# Side-chain variation in a minibinder against a tail assembly chaperone-like protein

The target is a tail assembly chaperone E/41/14-like protein from Streptomycetaceae.

Target sequence: MAAEIRVESLGDREYLVRVEEETTEASTRVRVTDAVVERPGVGAAEESRIVRETVAFLIERQPVIDIPPMIDLDDLADAYGEAYLADLERRLAAN

Starting binder sequence: NGGEEEEERRQRRRFRRLMALAKQLFAYLMGGAPLADIERVFEEFKAAFEAVKAAAPGDGFTYLYRHFLEKMRAEVEDVRRADQ

The predicted pose of the binder on its target:
Amino acid sequence: MAAEIRVESLGDREYLVRVEEETTEASTRVRVTDAVVERPGVGAAEESRIVRETVAFLIERQPVIDIPPMIDLDDLADAYGEAYLADLERRLAAN
Amino acid sequence: NGGEEEEERRQRRRFRRLMALAKQLFAYLMGGAPLADIERVFEEFKAAFEAVKAAAPGDGFTYLYRHFLEKMRAEVEDVRRADQ
């Protein structure tokens, strides 16, 4: 029903994220960058969860197949600004 | 209305083409394809990106693909240096 997001550490703050939604499957490589994790409300969370919630933000705005093959968290901060950063904080604060 | 829906469909098609080229370029770079093939796909990817940017310059996914383009440009330059 909802998209399933699986996150696998590749080391060096990089993660392979696989997203499955019905019959669609996509993957992207996500790099965690310091500027986003230094934000209050973000840095206390585990990196894999930060990555998972970042991808959740993206797939709510675009079809899974449109996600670029590689992204950095700073790219999202530049592209979406507070729409991303505040939403990320809210997701991470929720249980 | 119908004009806005048709433009949305055209933009969706532009993004689908852009994404397909991005995946092809990324696969070529990671797999060590011949430089000529990498350069051809990179030029096609850049052209597809310009089409998306022209139609939706402020869209968030346009910005994400711009960042991806700059990363891939650096990788292509590295391949060029190694190929000499």
């Amino acid at each position: 029903m909802a998209a399933e997001i699986r996150v696998e550490s590749l080391g060096d703050r990089e993660y392979l994220v696989r997203v499955e939604e019905e019959t669609t499957e996509a993957s992207t490589r996500v790099r965690v960058t310091d500027a986003v994790v230094e934000r209050p409300g973000v840095g206390a969370a585990e990196e894999s969860r930060i990555v998972r919630e970042t991808v959740a933000f993206l797939i709510e705005r675009q079809p899974v197949i449109d996600i670029p093959p590689m992204i950095d968290l700073d790219d999202l901060a530049d592209a979406y600004g507070e729409a991303y950063l505040a939403d990320l904080e809210r997701r991470l604060a929720a249980n | 209305n119908g004009g806005e829906e048709e433009e949305e469909r055209r933009q969706r098609r532009r993004f689908r083409r852009l994404m397909a080229l991005a995946k092809q370029l990324f696969a070529y770079l990671m797999g060590g394809a011949p430089l000529a093939d990498i350069e051809r796909v990179f030029e096609e990817f850049k052209a597809a990106f310009e089409a998306v940017k022209a139609a939706a310059p402020g869209d968030g996914f346009t910005y994400l693909y711009r960042h991806f383009l700059e990363k891939m440009r650096a990788e292509v330059e590295d391949v060029r240096r190694a190929d000499q």

All structures and binding outcomes here are computed predictions, with no measurements behind them.

## 1. Arg16 to His

The predicted verdict on Arg16 to His, in the binder's first helix, is essentially unchanged binding. Arginine only grazes target Asp66, and histidine does the same, so the positive charge seems to contribute little here. The starting design remains the current lead.

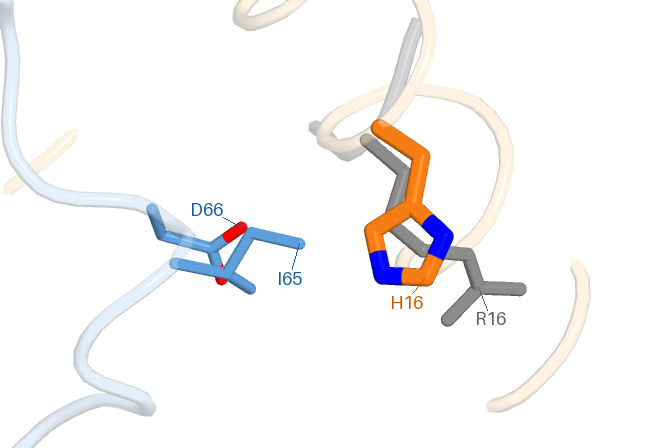
Arg16 to His beside target Ile65 and Asp66, with the old side chain in gray, the new one in orange and target residues in blue. These views use one predicted model apiece and draw its polar contacts as dashes; the text goes by what most predictions agree on, which may be fewer bonds.

## 2. Met19 to Trp, Gly60 to Val and Lys71 to His

Once Met19 to Trp, Gly60 to Val and Lys71 to His are made, the modelled interaction with the target is severely undermined. In the current lead, Met19 of the first helix rests against target Ile65 and Asp66. On the binder's third helix, Gly60 skims target Ala79 and Tyr80, while Lys71 lies against target Met70 and forms salt bridges with target Asp72 and Asp75.

The mutant cannot be placed reliably on the target and is dropped. A shorter, mostly neutral histidine could forfeit the salt bridges, but the added bulk at the other positions may also matter.

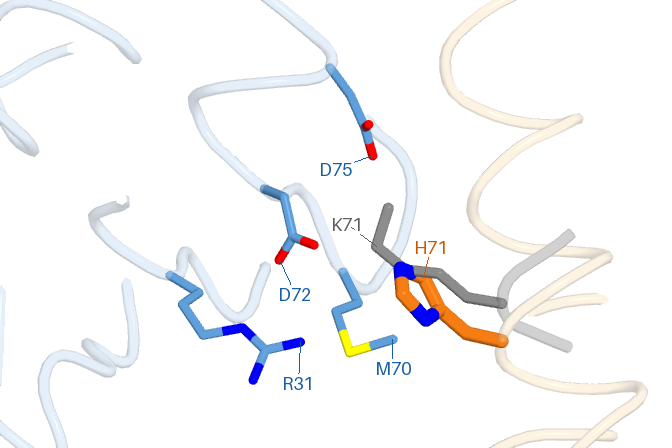
Lys71 to His, with target Arg31, Met70, Asp72 and Asp75.

## 3. Gly60 to Tyr, His67 to Lys and Phe68 to Tyr

If Gly60 to Tyr, His67 to Lys and Phe68 to Tyr are introduced along the third helix, the forecast for binding is impairment. Binder His67 ordinarily packs against and hydrogen bonds to target Asp75 and Asp78, and binder Phe68 covers target Pro69 and Met70.

A hydroxyl on that nonpolar patch could be costly, as could a large ring replacing glycine. With no dependable model of the complex, the cause stays open. None of these mutations is kept.

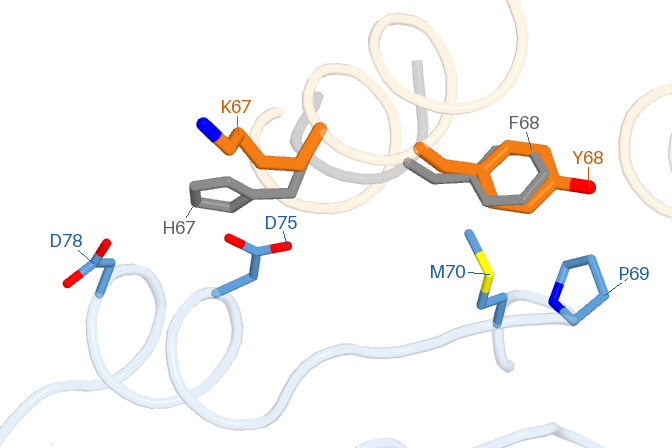
Phe68 to Tyr and His67 to Lys, with target Pro69, Met70, Asp75 and Asp78.

## 4. Gly60 to Met, Phe61 to Ser and Met72 to Trp

Combining Gly60 to Met, Phe61 to Ser and Met72 to Trp in the binder's third helix is expected to lower affinity for the target. In the current lead, Phe61 leans on target Gln62 and Asp66, while Met72 just reaches target Met70.

Serine removes an aromatic packing surface, and the other mutations add bulk where contact is marginal. Any of them could be responsible, and the mutant's bound arrangement is uncertain. The current lead stands.

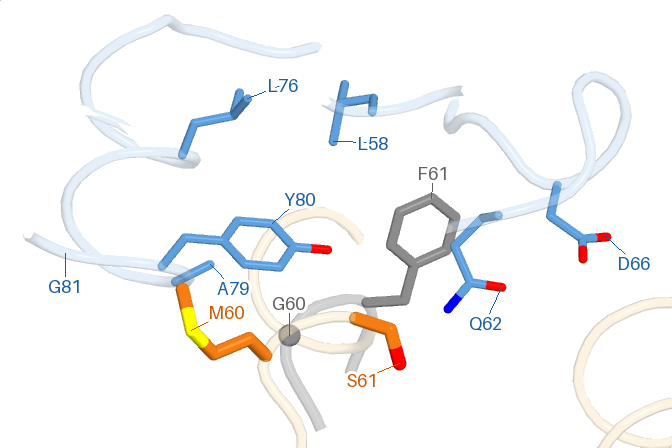
Phe61 to Ser and Gly60 to Met, overlaid on the earlier design's pose, with target residues including Gln62, Asp66, Ala79 and Tyr80.

## 5. Tyr63 to Ile

In terms of binding, the Tyr63 to Ile mutant is predicted to be greatly improved. From the third helix, tyrosine contacts target Ala79, whereas isoleucine fits against both target Asp78 and Ala79. Elsewhere, binder Met19 loses its contact with target Ile65.

Alanine offers only a small nonpolar surface, and a compact, branched side chain plausibly settles on it better than a long phenolic one. This mutant becomes the current lead.

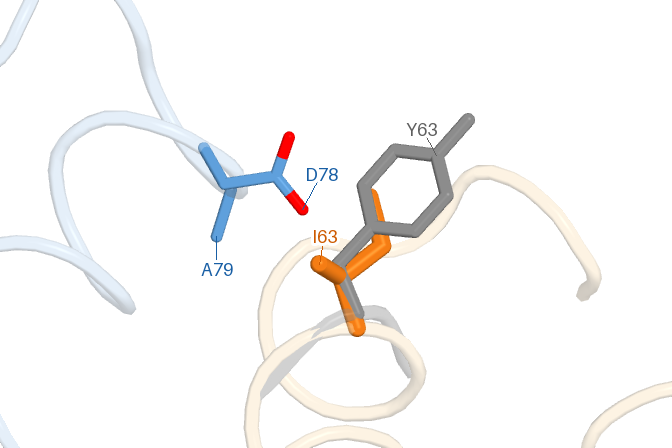
Tyr63 to Ile, with target Asp78 and Ala79.

## 6. Phe15 to Val

With Phe15 to Val in place, the binder appears to match the current lead in predicted binding. This first-helix position is peripheral: phenylalanine has no persistent target contact, and valine merely brushes target Asp66. Binder Leu64 trades target Ala79 for Ile71, and binder Phe61 leaves target Gln62, with no evident net effect. The mutation is not adopted in this step.

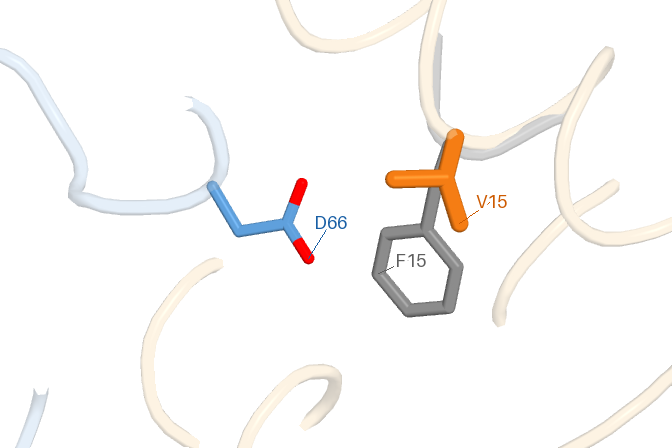
Phe15 to Val, with target Asp66.

## 7. Glu8 to Arg, Phe15 to Val and Gly60 to Pro

The computed verdict on Glu8 to Arg, Phe15 to Val and Gly60 to Pro together is improved binding. Proline sits against target Ala79 and Tyr80, which glycine hardly reaches. Binder position 8, in the first helix, has no lasting target contact either way, Val15 again skims target Asp66, and binder Phe61 loses target Gln62.

The added packing is an attractive explanation, particularly as Val15 alone is neutral. However, Arg8 also makes the binder more positive toward an acidic target, and the contributions are not separated. All three mutations pass into the current lead.

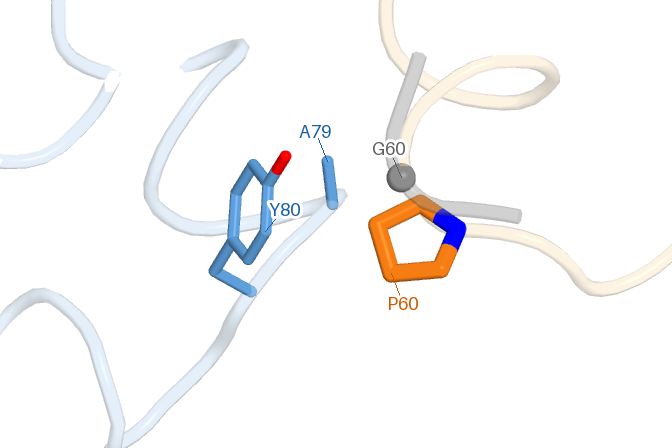
Gly60 to Pro, with target Ala79 and Tyr80.

## 8. Met30 to Arg, Pro60 to Asp and His67 to Asp

Once Met30 to Arg, Pro60 to Asp and His67 to Asp are made, the predicted interaction is sharply weakened. Binder Met30, in the first helix, has no regular target partner, but Pro60 meets target Ala79 and Tyr80, and binder His67 hydrogen bonds to target Asp75 and Asp78.

An aspartate facing those carboxylates would probably be repelled. This remains an inference, since the mutations come together and yield no trustworthy complex. The mutant is discarded.

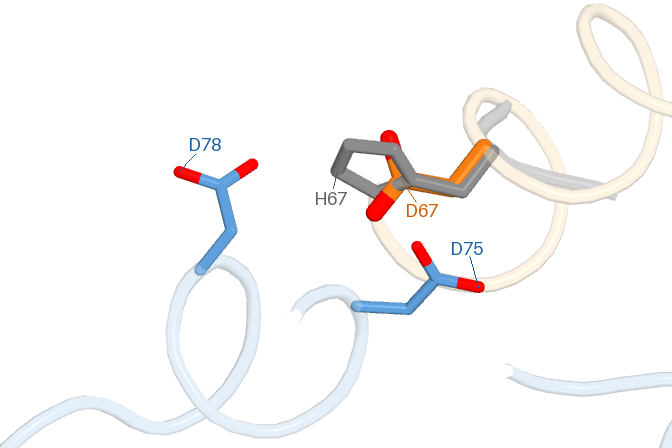
His67 to Asp, overlaid on the earlier design's pose, with target Asp75 and Asp78.

## 9. Ala22 to Met, Pro60 to Met and Leu64 to Ile

If Ala22 to Met, Pro60 to Met and Leu64 to Ile are introduced, the prediction for binding is severe impairment. In the current lead, Ala22 of the first helix abuts target Pro69, and Leu64 of the third nestles among target Pro68, Ile71, Asp75 and Leu76.

Methionine may overfill the space that alanine or proline occupies, and isoleucine, branching nearer the backbone, may not reproduce leucine's fit. The mutant's placement is too uncertain to distinguish these possibilities, and the current lead is retained.

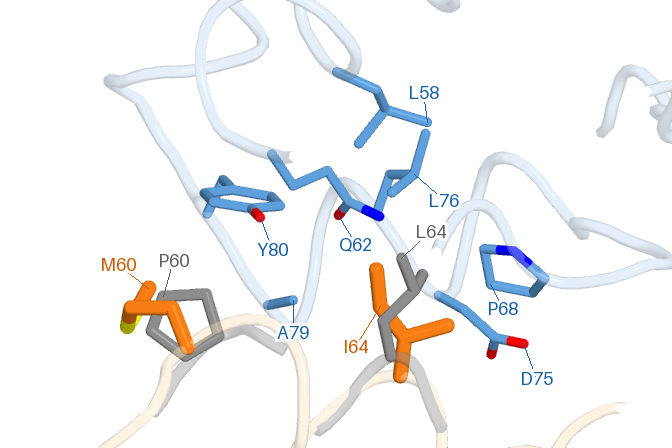
Leu64 to Ile and Pro60 to Met, with target residues including Pro68, Asp75, Leu76, Ala79 and Tyr80.

## 10. Pro60 to Asp

Pro60 to Asp alone in the binder is expected to leave affinity roughly intact. Aspartate keeps the packing against target Ala79 and Tyr80. Binder Met19 gains target Pro68, and binder Lys23 hydrogen bonds to the backbone of target Ile65, while binder Phe61 and Ile63 lose target Asp66 and Asp78, respectively.

The proline ring thus seems dispensable, and this mutation by itself does not account for mutant 8. The current lead keeps Pro60.

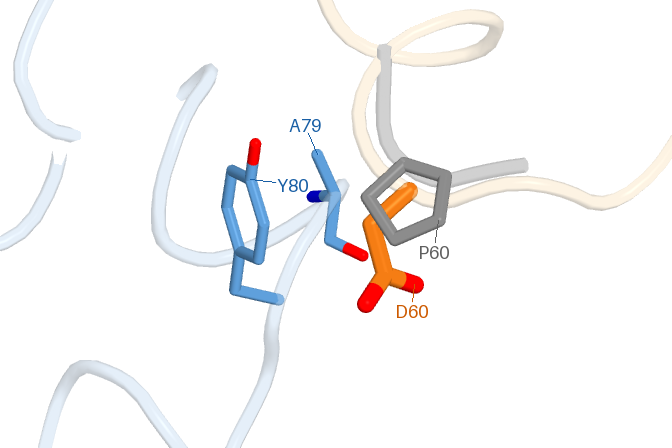
Pro60 to Asp, with target Ala79 and Tyr80.

## 11. Tyr65 to Trp

As to predicted binding, the Tyr65 to Trp mutant is about unchanged. At this third-helix position, both residues hydrogen bond to the backbone of target Asp66 and lie against target Pro68. The larger indole also reaches target Pro69, which gains binder Met19 as a neighbour but loses binder Phe26. Packing seems to be redistributed without benefit, and the tryptophan is not kept.

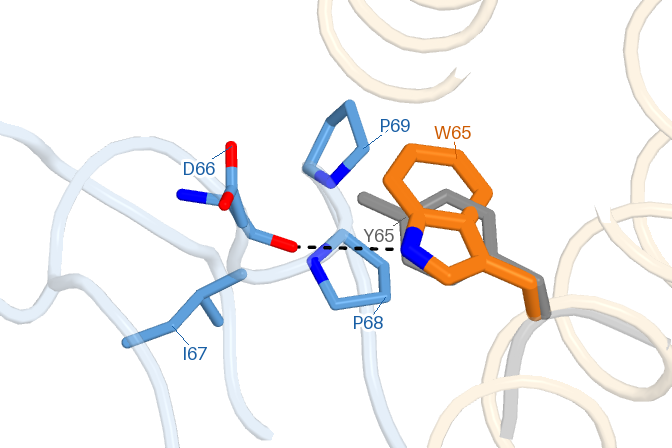
Tyr65 to Trp, with target Asp66, Ile67, Pro68 and Pro69.

## 12. Phe26 to Arg, Pro60 to Ala and Phe68 to Ile

With Phe26 to Arg, Pro60 to Ala and Phe68 to Ile in place, the binder is predicted to underperform the current lead. Phe26, in the first helix, covers target Pro69 and Met70, whereas arginine instead hydrogen bonds to the Pro69 backbone. Binder Ile68 holds target Pro68 and Met70 but loses Pro69, and binder Ala60 preserves proline's contacts.

Elsewhere, target Asp66 gains a salt bridge with binder Arg16 but loses its packing with binder Phe61 and its backbone hydrogen bond with binder Tyr65. Binder Met72 gains target Met70, and binder His67 stops packing against target Asp78. Stripping both aromatic rings from target Pro69 is a plausible cause, though no mutation is isolated. None is carried forward.

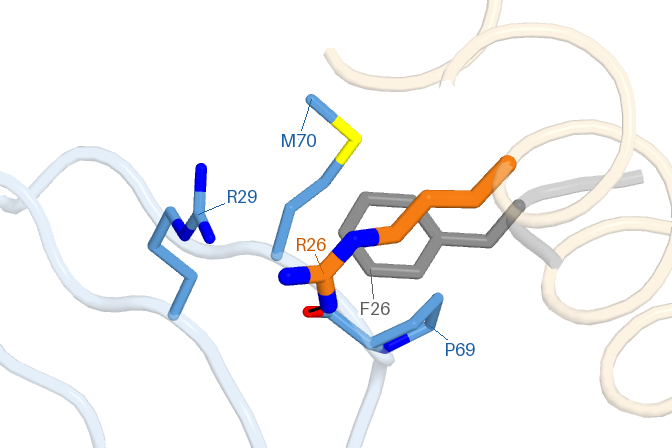
Phe26 to Arg, with target Arg29, Pro69 and Met70.

## 13. Gln24 to Arg

The modelled verdict on Gln24 to Arg is much the same binding. Neither side chain at this first-helix position engages the target consistently, so extra positive charge here appears to offer nothing. The current lead stays as it is.

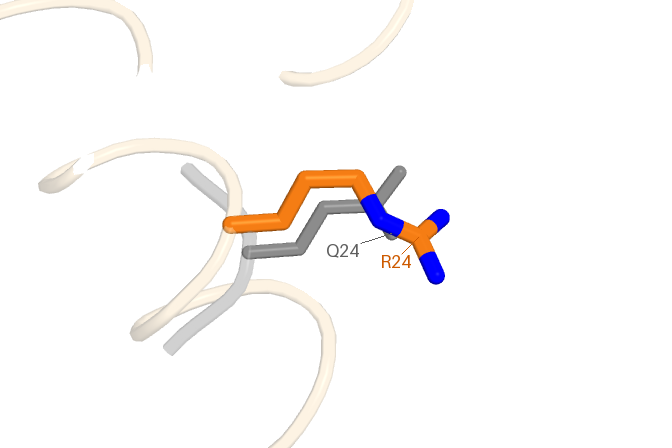
Gln24 to Arg, with no target residue near enough to be drawn.

## 14. Phe68 to Met

Once Phe68 to Met is made, the computed interaction is preserved much as in the current lead. Phenylalanine spans target Pro68, Pro69 and Met70, while methionine retains only the prolines. Target Met70 also loses binder Lys71 but gains binder Met72. Binder Phe26 leaves target Pro69, and binder Phe61 shifts from target Asp66 to Gln62.

A flexible nonpolar chain can apparently stand in for the ring as its neighbours adjust. Phe68 remains in the current lead.

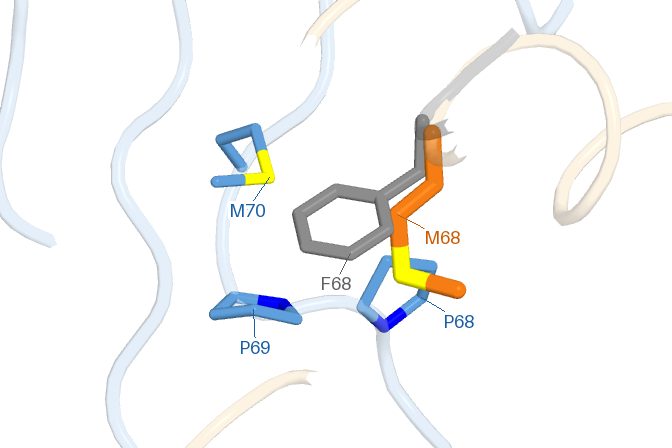
Phe68 to Met, with target Pro68, Pro69 and Met70.

## 15. Lys71 to Tyr

If Lys71 to Tyr is introduced, the expected result is impaired binding. Tyrosine still lies against target Met70, but gives up the packing with target Asp72 and the salt bridges to Asp72 and Asp75. As no other contacts change, the loss of a cation beside these carboxylates is the likely cause, a reading also consistent with mutant 2. Lys71 is retained.

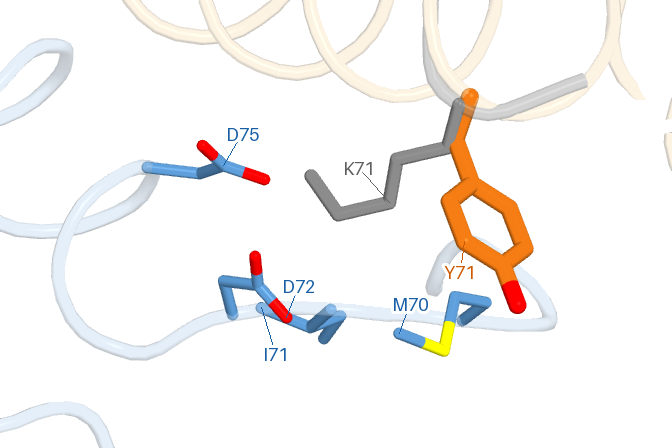
Lys71 to Tyr, with target Met70, Ile71, Asp72 and Asp75.

## 16. His67 to Lys

His67 to Lys in the binder is expected to leave affinity about where it is. Lysine keeps the packing against target Asp75 and Asp78 and replaces histidine's hydrogen bonds with a salt bridge to Asp78. Binder Arg66 meanwhile loses its own bridge to that residue, so the new ion pair may simply displace an existing one. The current lead keeps His67.

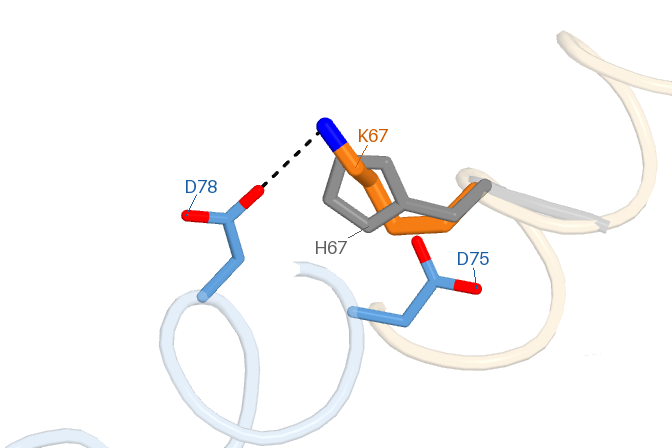
His67 to Lys, with target Asp75 and Asp78.

## 17. Tyr65 to Met

In predicted binding, the Tyr65 to Met mutant is improved. Methionine stays against target Pro68 but surrenders the hydrogen bond to the backbone of target Asp66. Binder Lys23 gains one to the backbone of target Ile65, and binder Met72 settles on target Met70. Binder Ala22, Pro60 and Ile63 lose target Pro69, Ala79 and Asp78, respectively.

A flexible chain may let the helices seat more comfortably than either aromatic residue allows. The contacts alone do not explain the gain, since each new one also occurs in mutants that fail to improve. This mutant becomes the current lead.

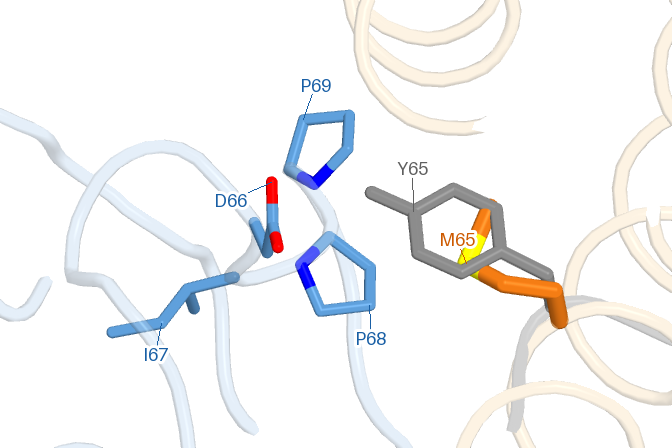
Tyr65 to Met, with target Asp66, Ile67, Pro68 and Pro69.

## The resulting design and the target's preferences

Mutant 17 is the best design overall and is predicted to bind far better than the starting binder. It carries Glu8 to Arg, Phe15 to Val, Gly60 to Pro, Tyr63 to Ile and Tyr65 to Met.

Final binder sequence: NGGEEEERRRQRRRVRRLMALAKQLFAYLMGGAPLADIERVFEEFKAAFEAVKAAAPGDPFTILMRHFLEKMRAEVEDVRRADQ

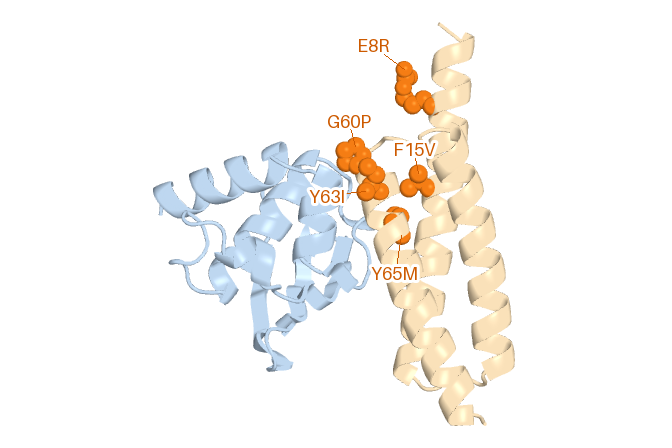
The whole final complex, with the target in pale blue, the binder in pale orange and side chains that differ from the start as orange spheres.

The predictions favor an interface carried by the binder's third helix and supported by Met19, Lys23 and Phe26 of the first. Its core is nonpolar: binder Phe26, Leu64, Met65, Phe68 and Met72 cover the target's Pro68, Pro69 and Met70, with binder Phe61 alongside on target Asp66. The clearest preferences are for isoleucine over tyrosine at binder position 63, against target Ala79, and for methionine over tyrosine or tryptophan at binder position 65. Binder position 68 accepts phenylalanine or methionine, and position 60 accepts proline or aspartate.

Opposite target Asp72, Asp75 and Asp78, the predictions favor cations and hydrogen bond donors: lysine at binder position 71, and histidine or lysine at 67. They argue most directly against removing the charge at 71. More tentatively, because the evidence comes from combined mutations, they advise against an acid at binder position 67, bulkier residues at 19 or 22, serine at 61, isoleucine at 64, and the joint loss of the aromatic rings at 26 and 68.